Mutating a minibinder against a Haloarculaceae endonuclease

The surface that this minibinder covered on its target, an endonuclease from Haloarculaceae, ran from an acidic helix, across a loop bearing leucines and aspartates, to a patch of basic and aromatic side chains. All structures and binding outcomes described here were predicted by computer, and none came from an experiment.

Target sequence: MTEVLDIRSLPRTRQERLQRSKSFGDVAEEIVAEVYGLEGLSLDPDWWDLRHPSRATKYQVKSTSTTVGNRYPGDGRFRVWEGQTRSLIASDAQATAWYAFVFLDETDGVLRITRMRPSTVNNLVQDRGGWNRSGHSMGKQHKIPWDEVF

Starting binder sequence: DDQEQYERLKWSTKKTLRARGGKFTLEEYIAIIEEAAAKNGITSPAAFERVLKLAKRTAERDAQ

Predicted starting complex, target first:
Amino acid sequence: MTEVLDIRSLPRTRQERLQRSKSFGDVAEEIVAEVYGLEGLSLDPDWWDLRHPSRATKYQVKSTSTTVGNRYPGDGRFRVWEGQTRSLIASDAQATAWYAFVFLDETDGVLRITRMRPSTVNNLVQDRGGWNRSGHSMGKQHKIPWDEVF
Amino acid sequence: DDQEQYERLKWSTKKTLRARGGKFTLEEYIAIIEEAAAKNGITSPAAFERVLKLAKRTAERDAQ
């Protein structure tokens, strides 16, 4: 299920933070925590960002907007990592691991939030040609266009 | 970009934390973040500050 938040109905400080690239990711994580009733935003040595306070349910947050980039703007995409996805799948016992996707829909002036099981994300990546080298970082990745999720 | 650098820095930092185990002081978190930033070629001050924010939150939680 997709949650839809009218940006103009949010507190003014939050609206301002959503418009700044330096704070957008932080706001996205905060909103996911509010939508799903989660705790976290920590440097625990775990592969997730957020967890449920009383269940063994964990979430990894991904965020993008309609258009990203300054010099050469392009369509927003969600970057997922093969290693994170495999770890989330391994931890997913009856919906105990999720990706949460946050999309700032600049066209409609809303924030869209949904979640997917990590196995669903892996299947989407495989259907799109599989995992790609990321250069020199922490393994393979895939950039999922926002409209493949929303 | 800043978001990509944030994710790489955070992931690399968490891998080091997992390998060492236990709990860390804020000073230890900062040292690990700096090491991970150097190792991964992180140049974004915004990415560094975001991971540092997480470290501060974690250290405060652990001190309670």

The binder had 64 residues in three helices. On helix 1, Y6 and K10 met the target's E29, E7 paired with its K62, and K14 and R18 reached the backbone of its L41 to W48 loop. Helix 2 set Y29 against the target's L43, while helix 3 added hydrophobic contacts there and faced nearby carboxylates with basic residues. Each mutant was made from the best design so far, called the incumbent, and compared with it.

With T58Y, on helix 3, predicted affinity fell. The threonine had hydrogen-bonded to the backbone of the target's L43. Tyrosine holds its hydroxyl much farther out and probably could not make the same bond, although the mutant could not be placed reliably on the target.

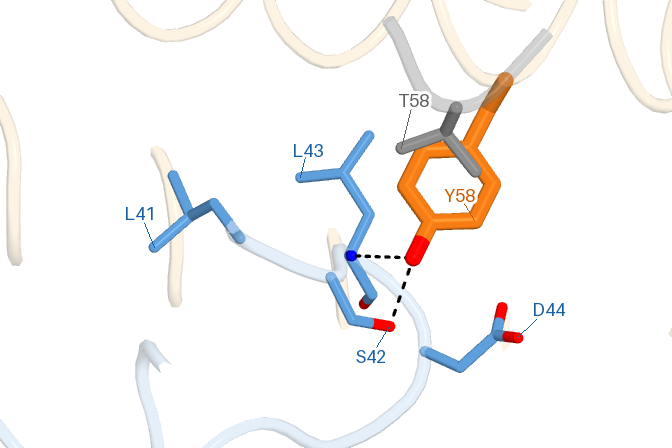
T58Y, with the old side chain in gray, the new one in orange, and target residues L41, S42, L43 and D44 in blue. In every panel, a dashed line is a polar contact in that particular model; the text follows the consensus of the predictions, so the two can differ.

E7G/R8P/A55Q was predicted to bind more weakly. On helix 1, E7 had formed a salt bridge with the target's K62 and a hydrogen bond with its W81, while R8 had rested on target H136 and M138. A55, on helix 3, had only grazed target L43. No dependable complex emerged. Glycine and proline both tend to destabilize helices, so the fold may have suffered as well.

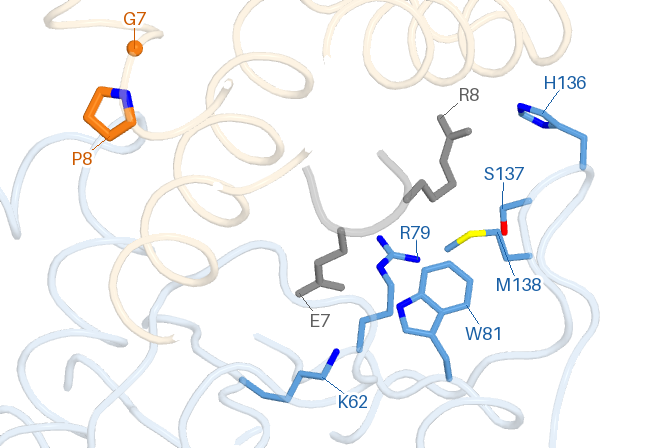
E7G/R8P overlaid on the incumbent's pose, near target K62, W81, H136 and M138.

E7T/V51F lowered predicted affinity. Threonine lacks the charge with which E7 had paired with target K62, and phenylalanine needs more room than V51, on helix 3, had occupied against target L43. The binding mode was uncertain, and either mutation could have been responsible.

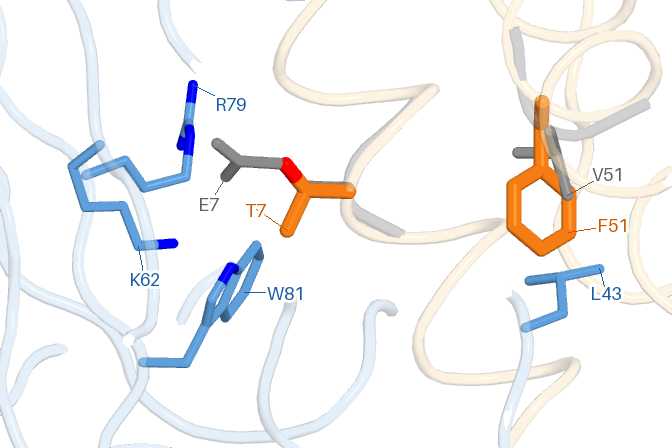
E7T/V51F overlaid on the incumbent's pose, with target L43, K62, R79 and W81.

For Q3E/E28Q, predicted affinity rose sharply. Q3, near the start of helix 1, had merely brushed the target's G25 and S63, whereas E3 hydrogen-bonded to target S23 and the backbone of G25. A carboxylate is a good acceptor for hydroxyls and backbone amides, which may explain the fit. The binder's R50 also gained bonds to target S23 while giving up its salt bridge with E29. Position 28, on helix 2, had no lasting target contact in either form, but neither mutation was tried alone. Both were carried forward.

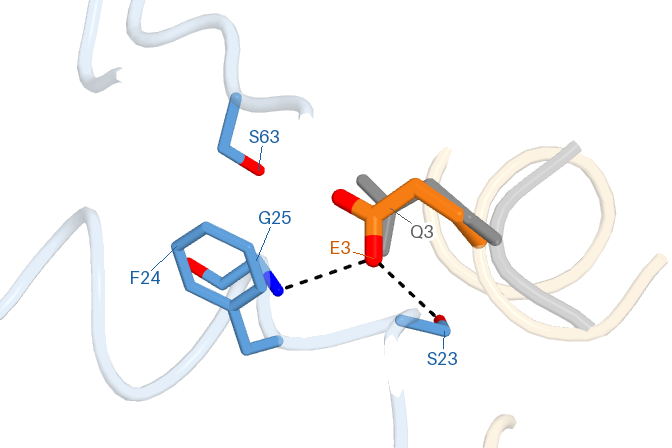
Q3E beside target S23, F24, G25 and S63.

K53R, on helix 3, left predicted affinity about the same. The lysine had formed salt bridges with the target's D26 and E30. Arginine kept the one to D26 but lay near the target's positively charged R17. Keeping the charge seemed to preserve the position's role without adding to it, and the incumbent stayed.

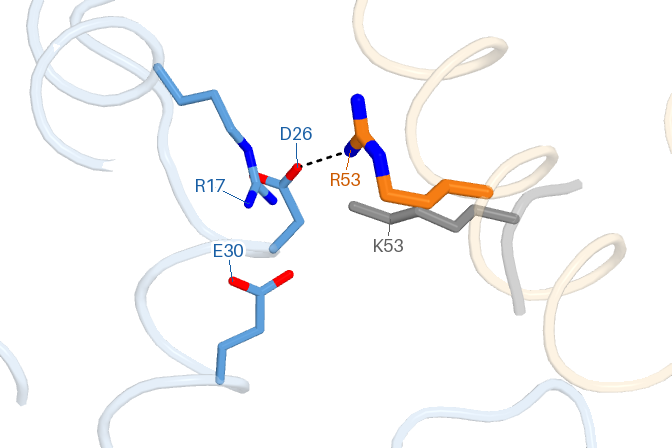
K53R with target R17, D26 and E30.

E3P/E7Y/R50Y was predicted to bind far more weakly. E3 had bonded to target S23 and G25, E7 to target K62 and W81, and R50 to target S23 and D26. The mutant replaced all three charged side chains with neutral rings and yielded no trustworthy placement, so the loss could not be assigned to any one of them.

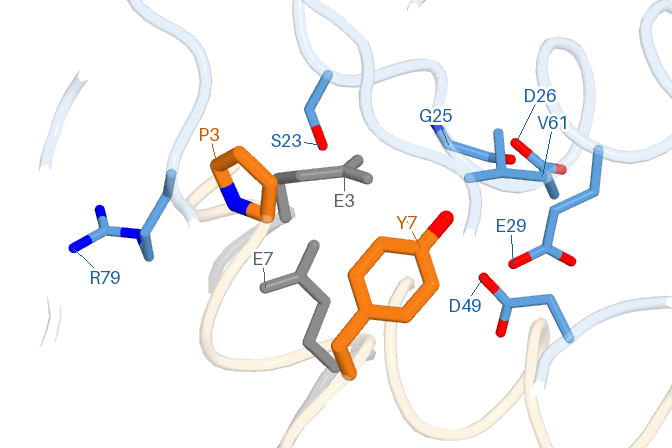
E3P/E7Y overlaid on the incumbent's pose, near target S23, G25, E29, D49 and R79.

K14R, on helix 1, raised predicted affinity. The lysine had lain along the target's L43, D44 and P45 and bonded to the backbone of D46 and W48. Arginine bonded to the target backbone at S42, D44 and W48, stayed against P45 and added a salt bridge with D49. Its guanidinium group donates hydrogen bonds in several directions, which plausibly suited a loop with exposed carbonyls. This mutant became the incumbent.

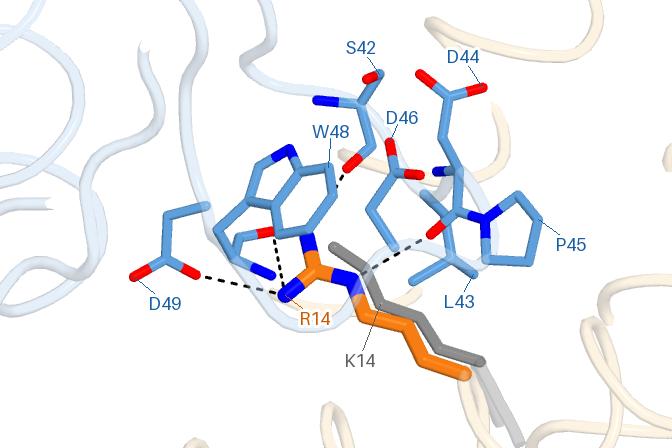
K14R among target S42, D44, P45, W48 and D49.

Predicted affinity fell steeply with L17R. This helix 1 leucine had nestled against the target's L43 and P45. The arginine formed a salt bridge with target D44 instead, and farther away the binder's E3 lost its bonds to target S23 and G25. A new charge pair apparently could not repay the loss of hydrophobic packing and the disturbance along the helix.

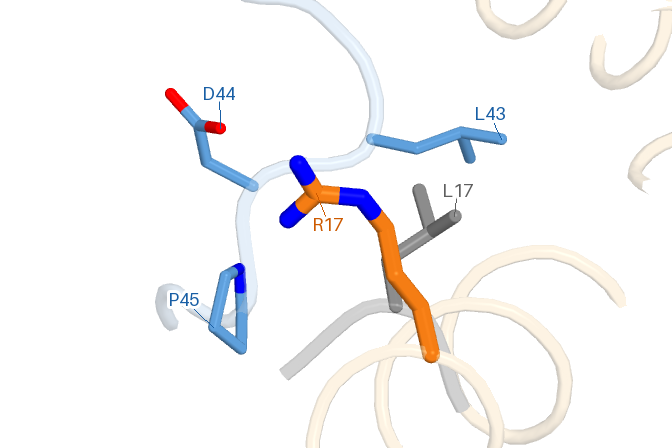
L17R next to target L43, D44 and P45.

D2K/T13I/Y29F brought a large fall in predicted affinity. T13 on helix 1 and Y29 on helix 2 had both leaned on target L43, while D2 had only skimmed target S23. Reversing a charge at the start of a helix can destabilize it, and the other mutations each removed a hydroxyl, but without a reliable complex the cause remained open.

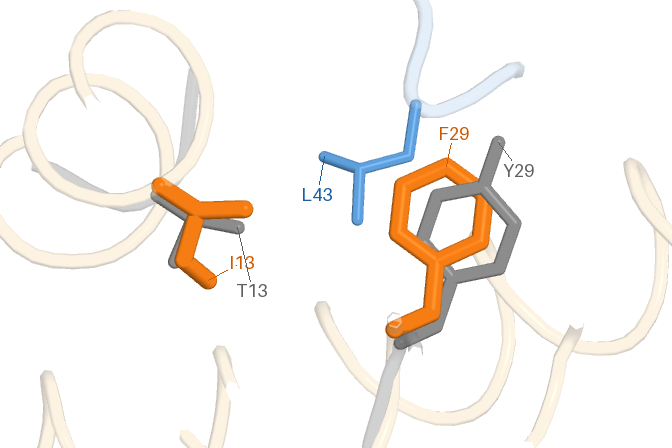
T13I/Y29F overlaid on the incumbent's pose, around target L43.

Q5A/R50S/K53R was predicted to bind more tightly. R50 had bonded to target S23 and formed a salt bridge with D26; the smaller serine hydrogen-bonded to that aspartate. Position 53 switched its salt bridge from target E30 to D26 and now also lay against target R17. Position 5 made no persistent contact, though alanine favors helices, and the neighboring E4 gained a salt bridge with target R79. Since K53R alone had changed little earlier, the gain probably came from the other mutations or from the combination. All three passed into the new incumbent.

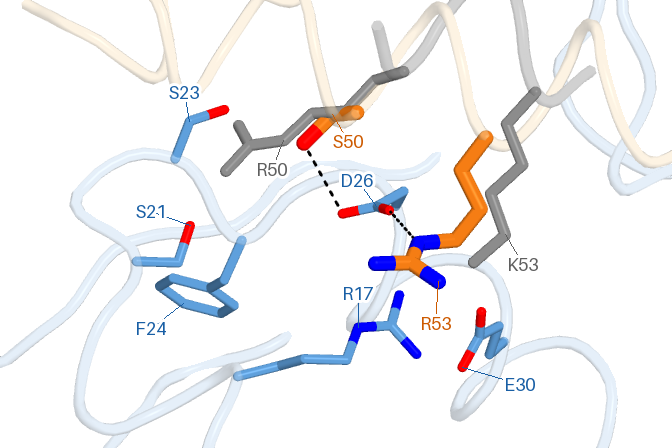
R50S/K53R with target R17, S23, D26 and E30.

With E3A/R8L/R14Y, predicted affinity dropped sharply. Alanine lost the hydrogen bonds that E3 had made to the target backbone at F24 and G25. Position 8 stayed on target H136 but traded M138 for W81. Y14 lay along the target loop and kept the backbone bond to D46, without arginine's bonds to D44 and W48. Giving up hydrogen bonds was a likely cost, though the three mutations were not separated.

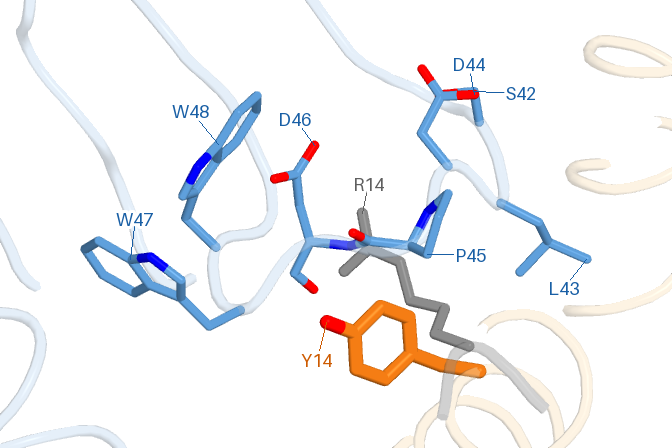
R14Y against target D44, P45, D46 and W48.

R53G/A55V, both on helix 3, was predicted to bind much more weakly. Glycine gave up the salt bridge to target D26 and the packing against target R17, and valine lost alanine's faint contact with target L43. The binder's Y6 also lost its hydrogen bond to target E29. Both the missing charge and a more flexible helix could have contributed.

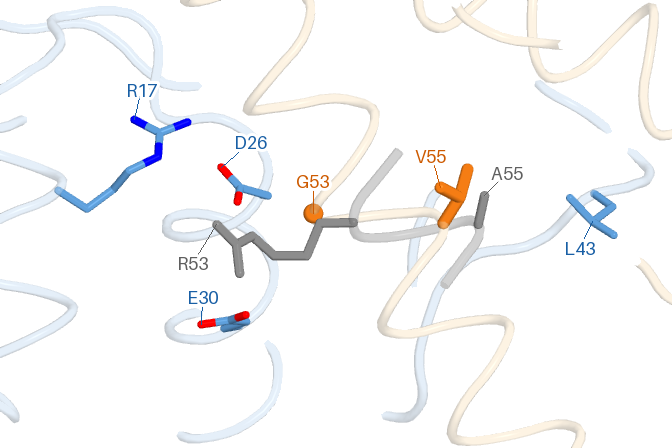
R53G/A55V with target R17, D26, E30 and L43.

R8N/R14Y sent predicted affinity far down. R8 had covered target H136 and M138, and R14 had bonded to the target backbone at D44, D46 and W48. The mutant's position on the target was too uncertain to read new contacts. A second large loss involving Y14 cast suspicion on it, but position 8 had changed both times too.

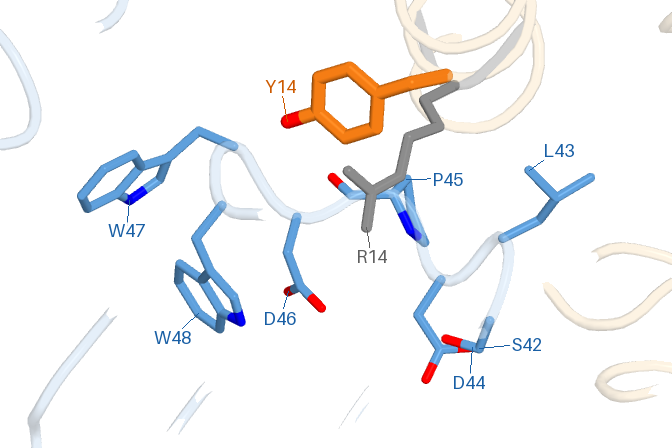
R14Y overlaid on the incumbent's pose, along target residues S42 to W48.

V51F on its own greatly reduced predicted affinity. Phenylalanine touched target L43 just as valine had, but the binder's W11 lost its contact with target S137, and R14 its bond to the backbone of target D46. Although binder I33 and T58 gained packing on the loop, the larger ring may have wedged the two surfaces out of their earlier fit.

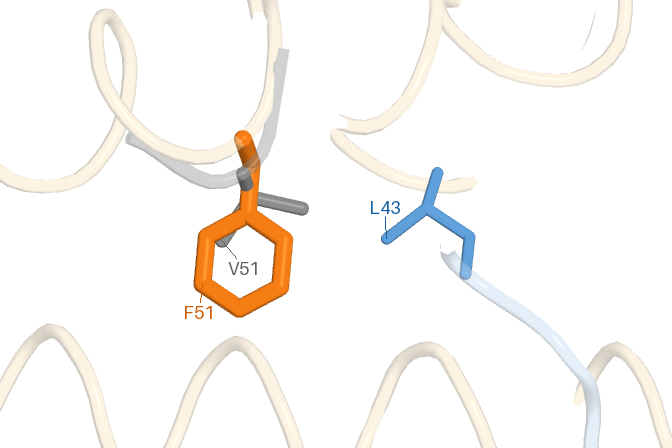
V51F beside target L43.

L54I/A55I, on helix 3, was also predicted to bind far more weakly. L54 had sat against the target's L41 and L43, whereas I54 met L41 and D26. Position 55 exchanged a glancing contact with target L43 for one with L41. The binder's R14 shifted too, losing its bonds to the target backbone at D44 and D46 while gaining one at P45. Isoleucine branches close to the main chain, and two in a row may have changed how the loop was seated.

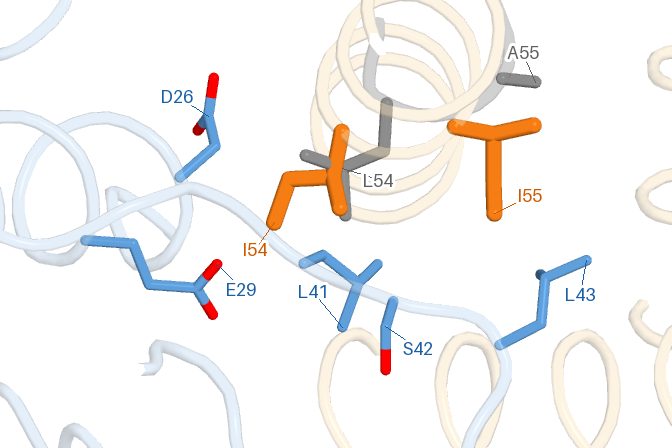
L54I/A55I near target D26, L41, S42 and L43.

For E3D/Y6L/A47E, predicted affinity fell a long way. E3 had bonded to the target backbone at F24 and G25, Y6 had lain on the acidic helix and bonded to its E29, and A47 had hardly reached target S23. No credible arrangement was found for the mutant. A shorter reach at position 3, the lost hydroxyl at 6 and an added negative charge near an acidic surface were all possible causes.

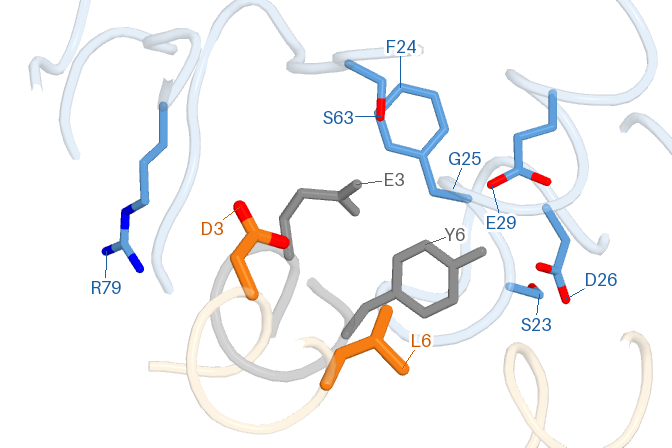
E3D/Y6L with target F24, G25, D26 and E29.

E3R cut predicted affinity severely. Arginine left the backbone of target F24 and G25 and settled against target V68, while the binder's D2 lost its packing on target S23. Because an arginine side chain donates hydrogen bonds where glutamate accepts them, this single mutation supported the idea that the site favored an acceptor.

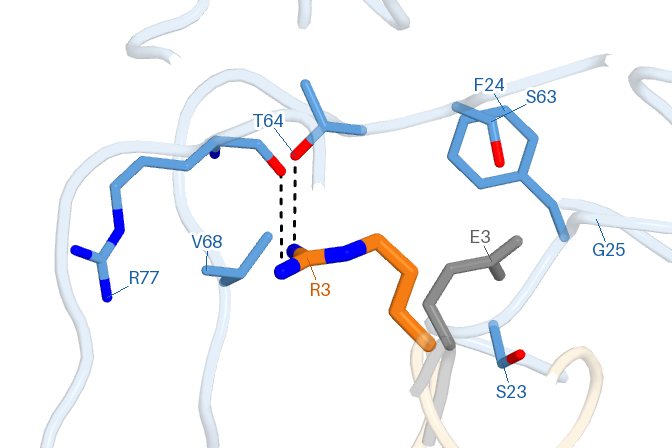
E3R among target S23, F24, G25 and V68.

The best design overall was the incumbent carrying Q3E/Q5A/K14R/E28Q/R50S/K53R. It was predicted to bind far more tightly than the starting binder, and its interface was modelled with confidence.

Final binder sequence: DDEEAYERLKWSTRKTLRARGGKFTLEQYIAIIEEAAAKNGITSPAAFESVLRLAKRTAERDAQ

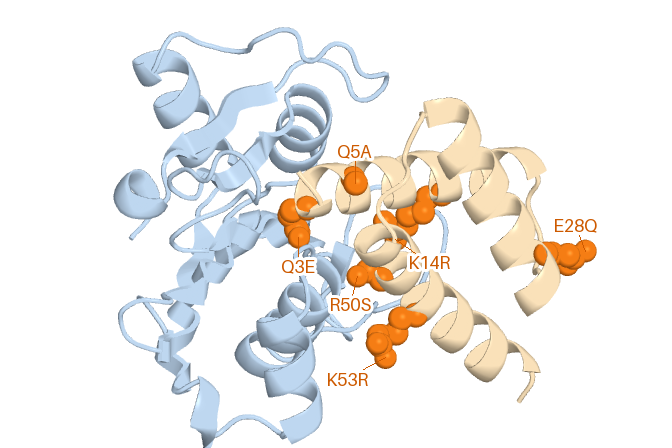
The whole final complex, with the target in pale blue, the binder in pale orange and the side chains that differ from the start as orange spheres.

On helix 1, the predictions favored glutamate at position 3 for the target backbone at F24 and G25, and arginine at 14 for the backbone of the target's D44 to W48 stretch. Single mutations supported both choices. Between them, the best design set acidic E4 and E7 against target R79 and K62, Y6 and K10 against target E29, and the large R8 and W11 against target M138, though none of these was tested alone.

Around the target's L43, the predictions favored keeping the existing hydrophobic cluster of binder L17, Y29, V51 and L54. Elsewhere on helix 3 they favored a small polar residue at 50 together with arginine at 53, both facing target D26, and threonine at 58 for the loop backbone, while R57 and R61 paired with target E30 and D44. They argued against arginine at 3 or 17 and bulky rings at 51 or 58. Less directly, since these came in combinations, they also argued against tyrosine at 14, larger residues at 55, and glycine or proline in the contacting helices.